Q: What is the target?

A: It is aspartate 1-decarboxylase from Actinomycetota, the enzyme that turns aspartate into beta-alanine, a precursor of vitamin B5. The chain shown may be one domain of it.

Target sequence: MRRYVRAKIHGLRVTQSALRYHGSVGVDEELLKAADIDHFEQVDVVNLNTGDRWQTYAIPAGKGQFCLNGGSARLGCVGDECLIIVYGYSERFEGARVLMLGAENEVIDSFDYKDGVPGHKS

Q: What does the binding site look like?

A: It is mostly strand and loop, with a little helix. Aromatic residues stand out: F40, W54 and Y57 on strands, Y21 in a loop. Around them lie H22, G23 and H39 in loops, Q42, Q55 and T56 on strands, and the charged residues R20, E29 and R74 toward the edges. The site therefore offers greasy surface, hydrogen-bonding groups and a few charges.

Q: What is the starting binder?

A: It is a nanobody, a single antibody domain that binds mainly through three loops, CDR1, CDR2 and CDR3. Residues are numbered sequentially along each chain, not by an antibody scheme.

Starting binder sequence: QVQLQESGGGLVQAGESLRLSCAASGGTSSLDAMGWFRQAPGKEREFVASIDLKSGDTYAMDFVKGRFTISRDNSKNTLYLQMNSLKPEDTAVYYCAAVGSREVGGQFEVNLYWGQGTQVTVSS

A model of the two together, with the target as the first chain:
């Protein structure tokens, strides 16, 4: 088994920081569905404004929302741009779903790195 | 480590109700949230409902909203799923899950725990 990137969400803007909840990131449920990220699934978060990278779990949030909860709230501020990365384990690369977001956390482009066996057509 | 044990599954007729229980033990103070997942034969496991253990806020998927209610009893460390108006499509193994996140040396550790599952079968 090898660890491959399975999904990425680019351009995710922090809309709330809530220190008083348990640690998690809240993500617009439609983004979770579009990226095939399950509830409680472990995600890596990269804050592009601060350079911090941490692991946490995802929970659903309202439309357009990206919330840093608990300990995650110490790693970013409202308006920061973040990236979510999710990994999976497989014998070979099965493809990865990529979402590109606009200023309101809406999907403005999406694509898959799905081209069969990695490296033979690229 | 955290251990989860489900109970309350069984065979019921469509339209009937069941209440699932999940007893949690072994370091449960480290948990952030608990929830229920289910897996029907030949299908991927899917999320059903969850509760945040700090706020008490609940979330349920649209396909069970209004029929299933998640709750817990803090004094017993027990999670419940009340399943009303059951349909044959609800037939699955139901899994209790718990997740905790804590900071260790400036890094977060995410731990996800699963029960062994309890079978729910809904006949038409």

Q: How does it sit on the target, and how sure is this?

A: In the model, CDR3 lays V99, F108, V110 and L112 over the strands, D32 in CDR1 reaches H22 and Y57, and CDR2 covers the loop from R20 to H22 and the area near E29. Structures and binding effects alike are computed from models, and no experiment has yet tested them.

### V99F

Q: V99, in CDR3, packs against the target's F40 and Y57. What happens when this valine becomes phenylalanine?

A: Predicted affinity decreases sharply, and the best design so far stays as it is. The model finds no dependable placement for F99, so its contacts cannot be read. One possible reason is size: a bulky ring may not fit where valine does.

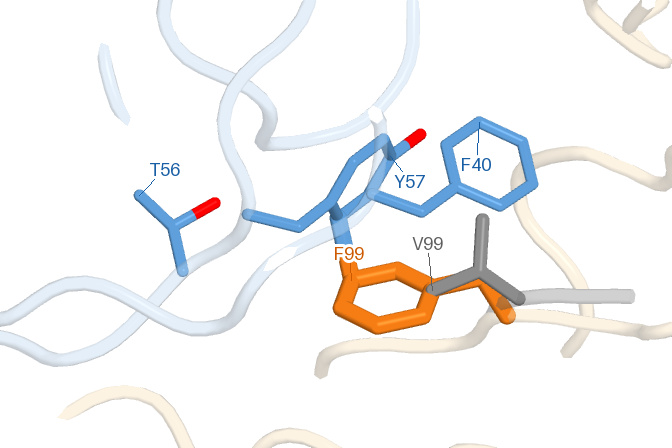
Close-up of V99F, with the old side chain gray, the new one orange and target residues F40, T56 and Y57 blue. Only one of the repeated predictions is pictured each time, with dashes for its possible hydrogen bonds; the text goes by what most predictions agree on, which may be fewer bonds.

### D32Y

Q: D32, in CDR1, hydrogen-bonds to the target's H22 and Y57 and packs on both. Can a tyrosine take its place?

A: The change is predicted to be very damaging, so D32 is kept. Y32 has no reliable modelled position. Tyrosine is larger and lacks aspartate's negative charge, and either difference could matter beside H22 and Y57.

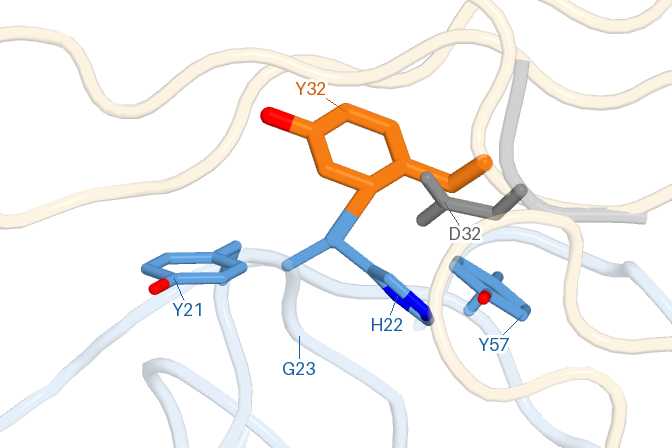
Close-up of D32Y near target residues Y21, H22, G23 and Y57.

### D32P/L53I/S101N

Q: This mutant changes all three loops. D32 holds H22 and Y57 as before, L53 in CDR2 only grazes H22, and S101 in CDR3 packs on Y57. How does the trio fare?

A: It is predicted to bind worse than the best design so far, and is dropped. None of the three new residues is placed with confidence. Proline cannot offer aspartate's side-chain hydrogen bonds, which may contribute, but the trial does not separate the three changes.

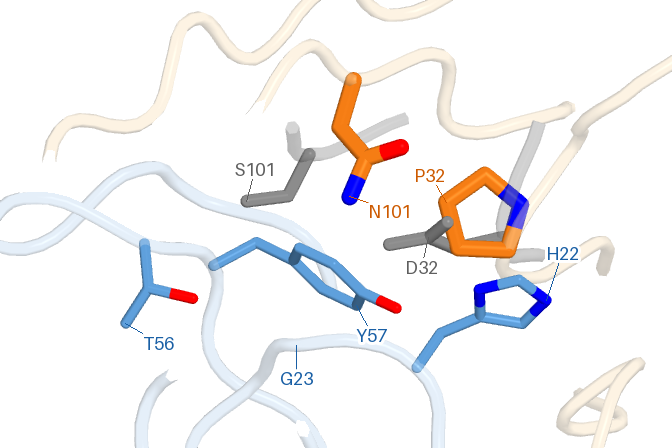
Close-up of D32P and S101N near target residues H22, G23, T56 and Y57.

### Y59H

Q: Y59, in CDR2, hydrogen-bonds to the target's E29 and packs on E29 and P60. What if it is histidine?

A: The change is predicted to be tolerated, with binding about level, and the best design so far keeps its tyrosine. H59 still packs on P60 but loses E29. The contact with E29 may therefore add little to the predicted binding.

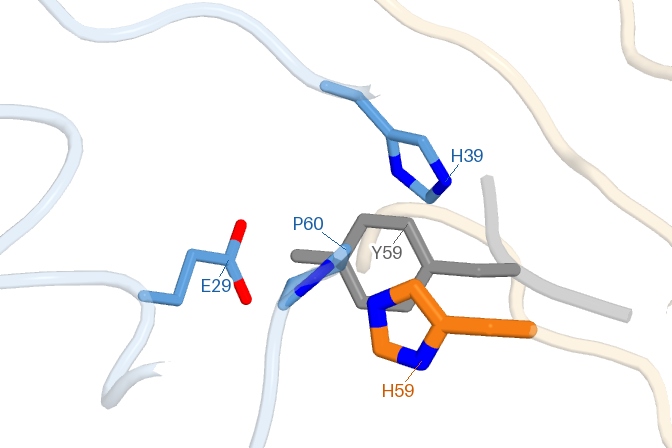
Close-up of Y59H near target residues E29, H39 and P60.

### M34P

Q: M34, at the end of CDR1, makes only slight contact with the target's F40. Does a proline matter there?

A: Very much, according to the prediction: the mutant binds far worse and is not carried forward. P34 has no trustworthy position in the model. With so little contact to lose, the harm may come from proline's rigid backbone disturbing the loop.

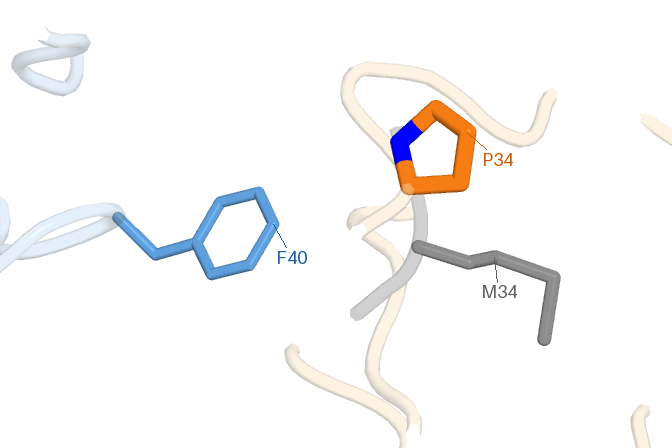
Close-up of M34P near target residue F40.

### D57E

Q: D57, in CDR2, just grazes the target's Y21. Glutamate carries the same charge on a longer side chain. Does the extra reach help?

A: Predicted affinity is essentially unchanged, and D57 stays. E57 does gain a hydrogen bond to Y21 and packs on it. That gain may be offset by something the contacts do not show.

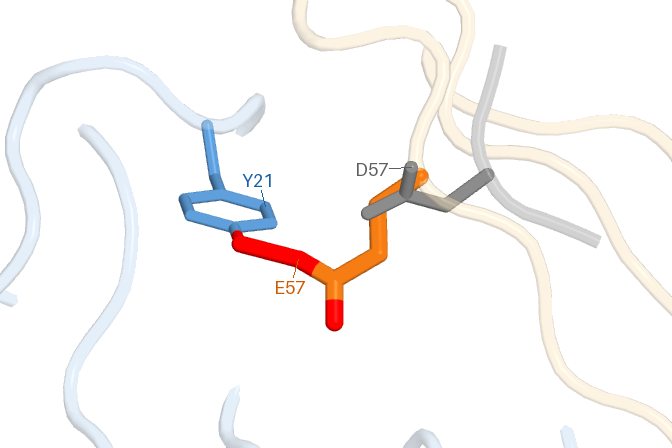
Close-up of D57E near target residue Y21.

### L31I

Q: L31, in CDR1, lies beside D32 and only brushes the target's H22. Isoleucine is the same size but branches closer to the backbone. What does the swap do?

A: This mutant is predicted to bind better, and becomes the best design so far. I31 still only brushes H22, and elsewhere Y59 loses its hydrogen bond to E29. The contacts do not explain the gain; a subtle effect on the loop's shape is possible.

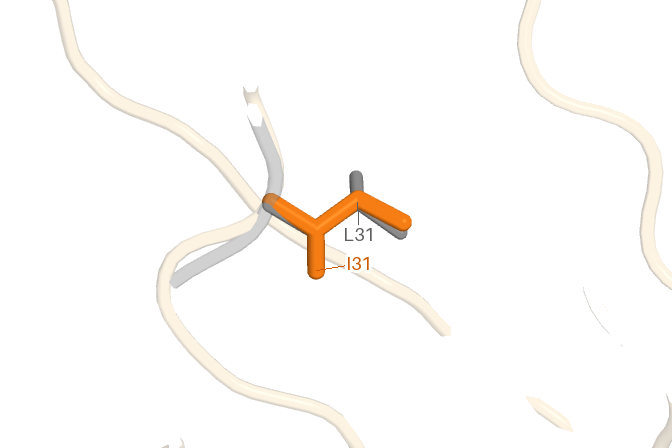
Close-up of L31I, where no target residue is close enough to be drawn.

### S50L/D57Y/Y59I

Q: Three CDR2 residues change together. In the best design so far, S50 packs on the target's F40, D57 hydrogen-bonds to Y21 and packs on it, and Y59 packs on P60. Would greasier side chains serve better?

A: Predicted affinity decreases, so the mutant is set aside. The whole binder shifts in the model. L50 packs on F40 and I59, Y57 keeps only packing on Y21, and the new I59 merely skims the target's I59, P60 and A61. D32 also loses its packing on Y57. The added bulk may force the shift, though no single change can be blamed.

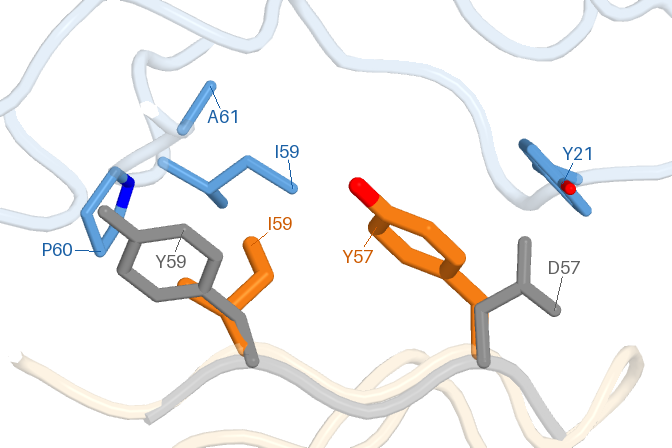
Close-up of Y59I and D57Y, with the old binder laid onto the new pose, near target residues Y21, I59, P60 and A61.

### K54L

Q: K54, in CDR2, packs on the target's R20, Y21 and H22. Its side chain hydrogen-bonds to the backbone of L19, and its own backbone hydrogen-bonds to H22. Can leucine replace it?

A: It can, with no real change in predicted binding; the best design so far still carries K54. L54 keeps the packing on all three residues but neither hydrogen bond. Nonpolar contact may make up for what is lost.

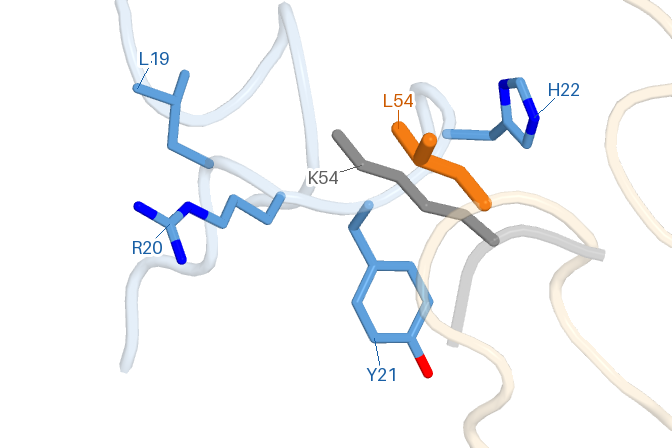
Close-up of K54L near target residues L19, R20, Y21 and H22.

### V110Q

Q: V110, in CDR3, packs on Q42 and T56, on the target's strands. Would a polar glutamine suit these polar neighbors?

A: The prediction says no, by a wide margin, and valine remains. Q110 cannot be placed with confidence. Glutamine is longer and more polar, and may be costly to bury in a spot that holds a compact, nonpolar side chain.

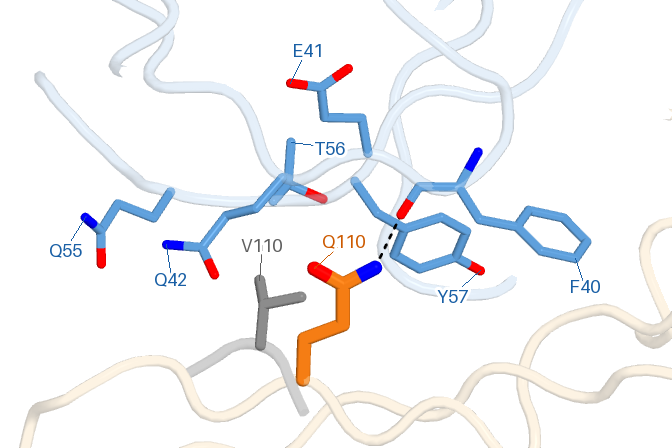
Close-up of V110Q near target residues F40, E41, Q42, Q55, T56 and Y57.

### S55R

Q: S55, in CDR2, lightly touches the target's R20 and Y21. What does a long, positively charged arginine do there?

A: Binding is predicted to stay about the same, and the mutant is not adopted. R55 packs on Y21 but brings its positive charge close to that of R20. Repulsion between the two may cancel the benefit of the new packing.

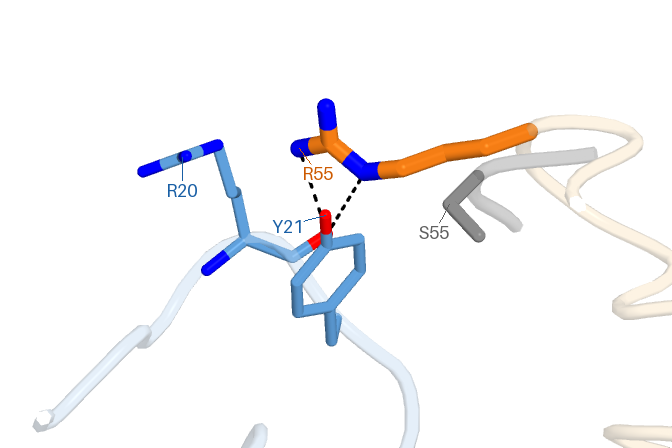
Close-up of S55R near target residues R20 and Y21.

### I31L/L53V/K54A

Q: This mutant returns position 31 to leucine and trims two CDR2 residues. I31 and L53 only brush the target's H22, while K54 packs on R20, Y21 and H22 and has its two hydrogen bonds. What is the combined effect?

A: Together the changes are predicted to be damaging, and the best design so far stands. L31 and V53 still only brush H22, while A54 packs on H22 alone. Alanine's small side chain may leave R20 and Y21 uncovered, but the return to L31 could also contribute.

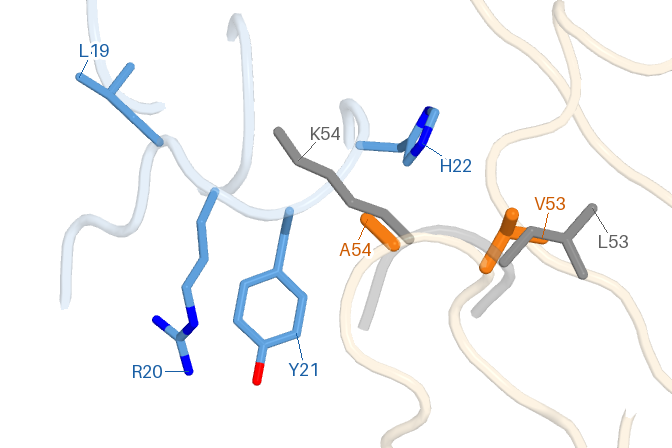
Close-up of K54A and L53V near target residues L19, R20, Y21 and H22.

### S101V

Q: S101, in CDR3, packs on the target's Y57. What does a nonpolar valine do in place of this small, polar serine?

A: Predicted affinity increases, and V101 is carried forward in the new best design so far. V101 packs on G23 as well as Y57. Its larger nonpolar surface probably suits the face of the tyrosine better.

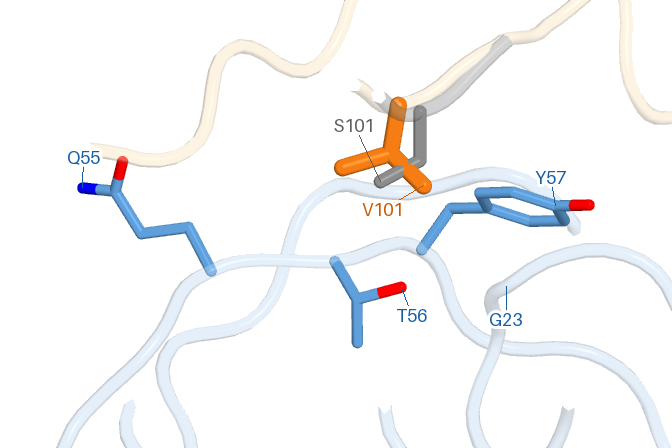
Close-up of S101V near target residues G23, Q55, T56 and Y57.

### F108V

Q: F108, in CDR3, packs on the target's W54, Q55 and L75. Is a smaller nonpolar residue enough?

A: It is predicted to bind worse, so phenylalanine stays. V108 only grazes Q55, and V101 loses its packing on G23. Valine is probably too small to cover W54 and L75.

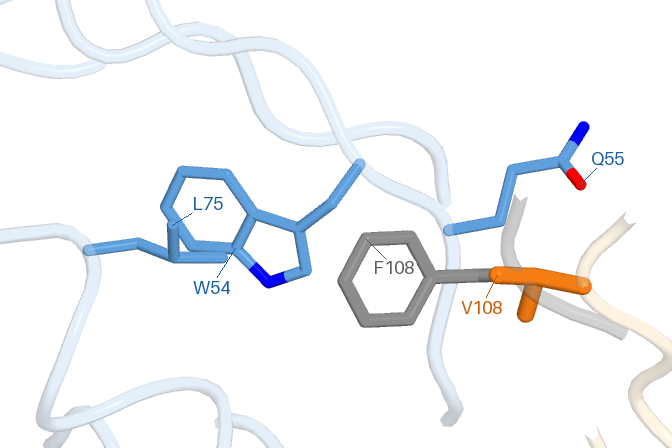
Close-up of F108V near target residues W54, Q55 and L75.

### D52Q/K54L/E109V

Q: D52, in CDR2, packs on the target's Y21 and hydrogen-bonds to the backbone of H22. K54 makes the contacts already described, and E109 in CDR3 has no steady contact. What happens when all three charges go at once?

A: The trio is predicted to be advantageous, and becomes the best design so far. Q52 makes only light contact, L54 packs on Y21 and H22, and V109 still touches nothing steadily. D32 regains a hydrogen bond to Y57, but D57 loses a salt bridge with R20. The contacts do not clearly explain the gain. K54L alone was neutral in an earlier background, so the benefit may depend on the other changes or the combination.

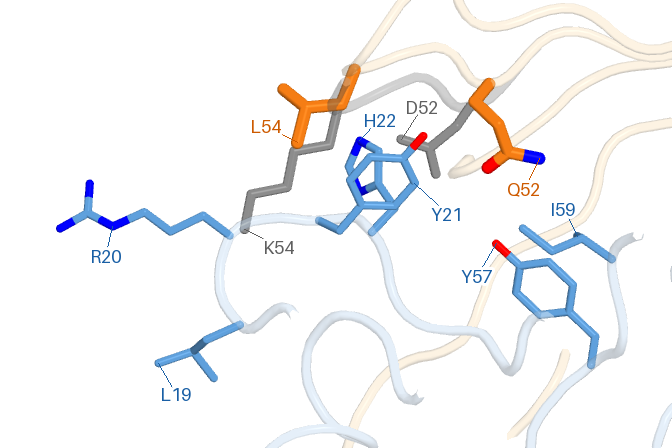
Close-up of K54L and D52Q near target residues L19, R20, Y21, H22, Y57 and I59.

### D32V/S55T/V101P

Q: D32 hydrogen-bonds to the target's H22 and Y57, S55 hydrogen-bonds to Y21, and V101 packs on G23 and Y57. Can valine, threonine and proline stand in for them?

A: The mutant is predicted to bind far worse and is rejected. None of the new residues has a dependable modelled position. Valine cannot form aspartate's side-chain hydrogen bonds, which may be part of the problem, but the three effects cannot be separated.

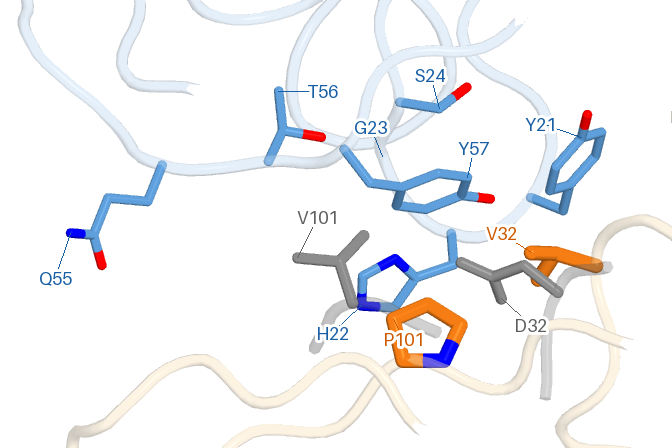
Close-up of D32V and V101P near target residues Y21, H22, G23, S24, Q55, T56 and Y57.

### L54P/A97P/E103D

Q: L54 packs on the target's Y21 and H22. In CDR3, A97 packs on F40 and E103 forms a salt bridge with R74. What do two prolines and a shorter acid do?

A: Predicted binding weakens, and the best design so far is unchanged. P54 and P97 keep their neighbors, but D103 has no steady contact with the target. The shorter acid may not reach R74, though the prolines could also do harm.

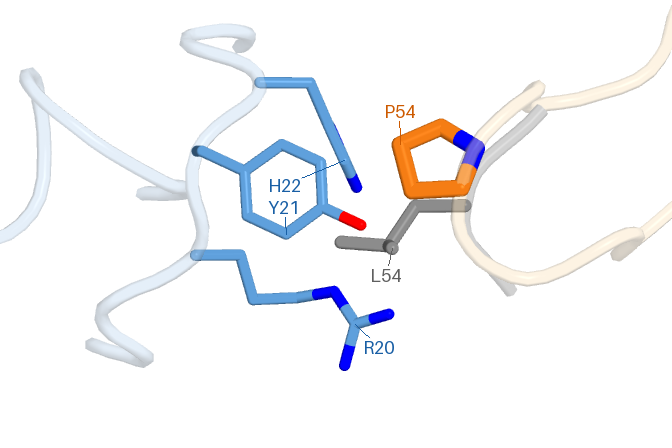
Close-up of L54P near target residues R20, Y21 and H22.

### F108L

Q: F108 now packs on the target's W54, G71 and L75. Leucine is larger than valine but still not aromatic. Is it enough?

A: The change is predicted to be damaging, and F108 remains. L108 packs on W54 but not on G71 or L75, and V101 again loses G23. The broad aromatic ring probably covers this patch better.

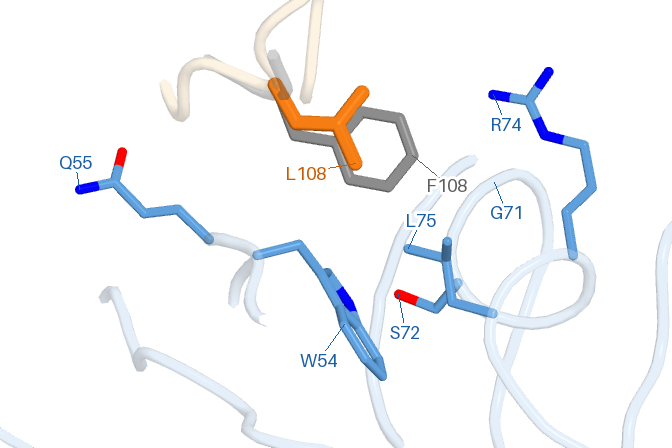
Close-up of F108L near target residues W54, Q55, G71, S72, R74 and L75.

### The best design overall

Q: Which design comes out on top?

A: It is the starting binder with L31I, S101V and D52Q/K54L/E109V. It is predicted to bind far better than the start, and its modelled interface is held with moderate confidence.

Final binder sequence: QVQLQESGGGLVQAGESLRLSCAASGGTSSIDAMGWFRQAPGKEREFVASIQLLSGDTYAMDFVKGRFTISRDNSKNTLYLQMNSLKPEDTAVYYCAAVGVREVGGQFVVNLYWGQGTQVTVSS

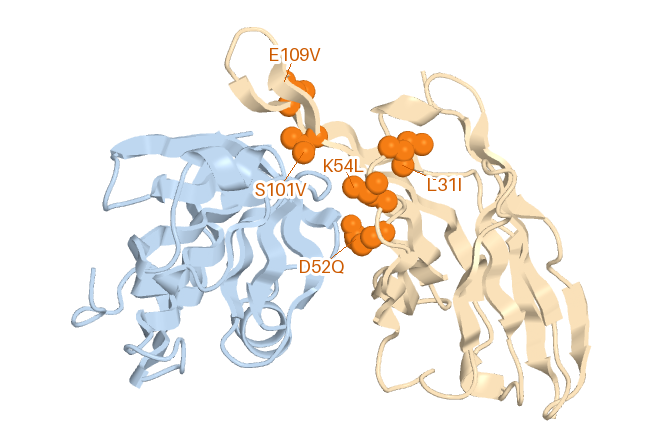
The whole final complex, with the target pale blue, the binder pale orange and the side chains that differ from the start as orange spheres.

### What this target wants from a binder

Q: Which positions carry the interface, and what does each need?

A: The predictions favor nonpolar CDR3 side chains of the right size over the target's strands. Valine is favored at 99 and 110, where phenylalanine and glutamine respectively fare far worse. Position 108 favors phenylalanine, since both valine and leucine weaken predicted binding. At 101, valine beats serine beside Y57 and G23. In CDR1, aspartate at 32 looks important for H22 and Y57: tyrosine alone is very damaging, while proline and valine appear only in losing combinations.

Q: Where is there room to vary?

A: CDR2 is more forgiving. Y59H, D57E, S55R and K54L are each about neutral alone, so new contacts there do not guarantee a gain. Isoleucine at 31 is favored, for reasons the contacts do not show.

Q: What is best avoided?

A: Proline at 34 is predicted to be very damaging, and every other mutant with a new proline also loses, though always alongside other changes. Bulkier or greasier side chains at 50, 57 and 59 come with a shifted pose and weaker predicted binding when combined. Keeping glutamate at 103, opposite R74, seems prudent, but its shortening was never tested alone.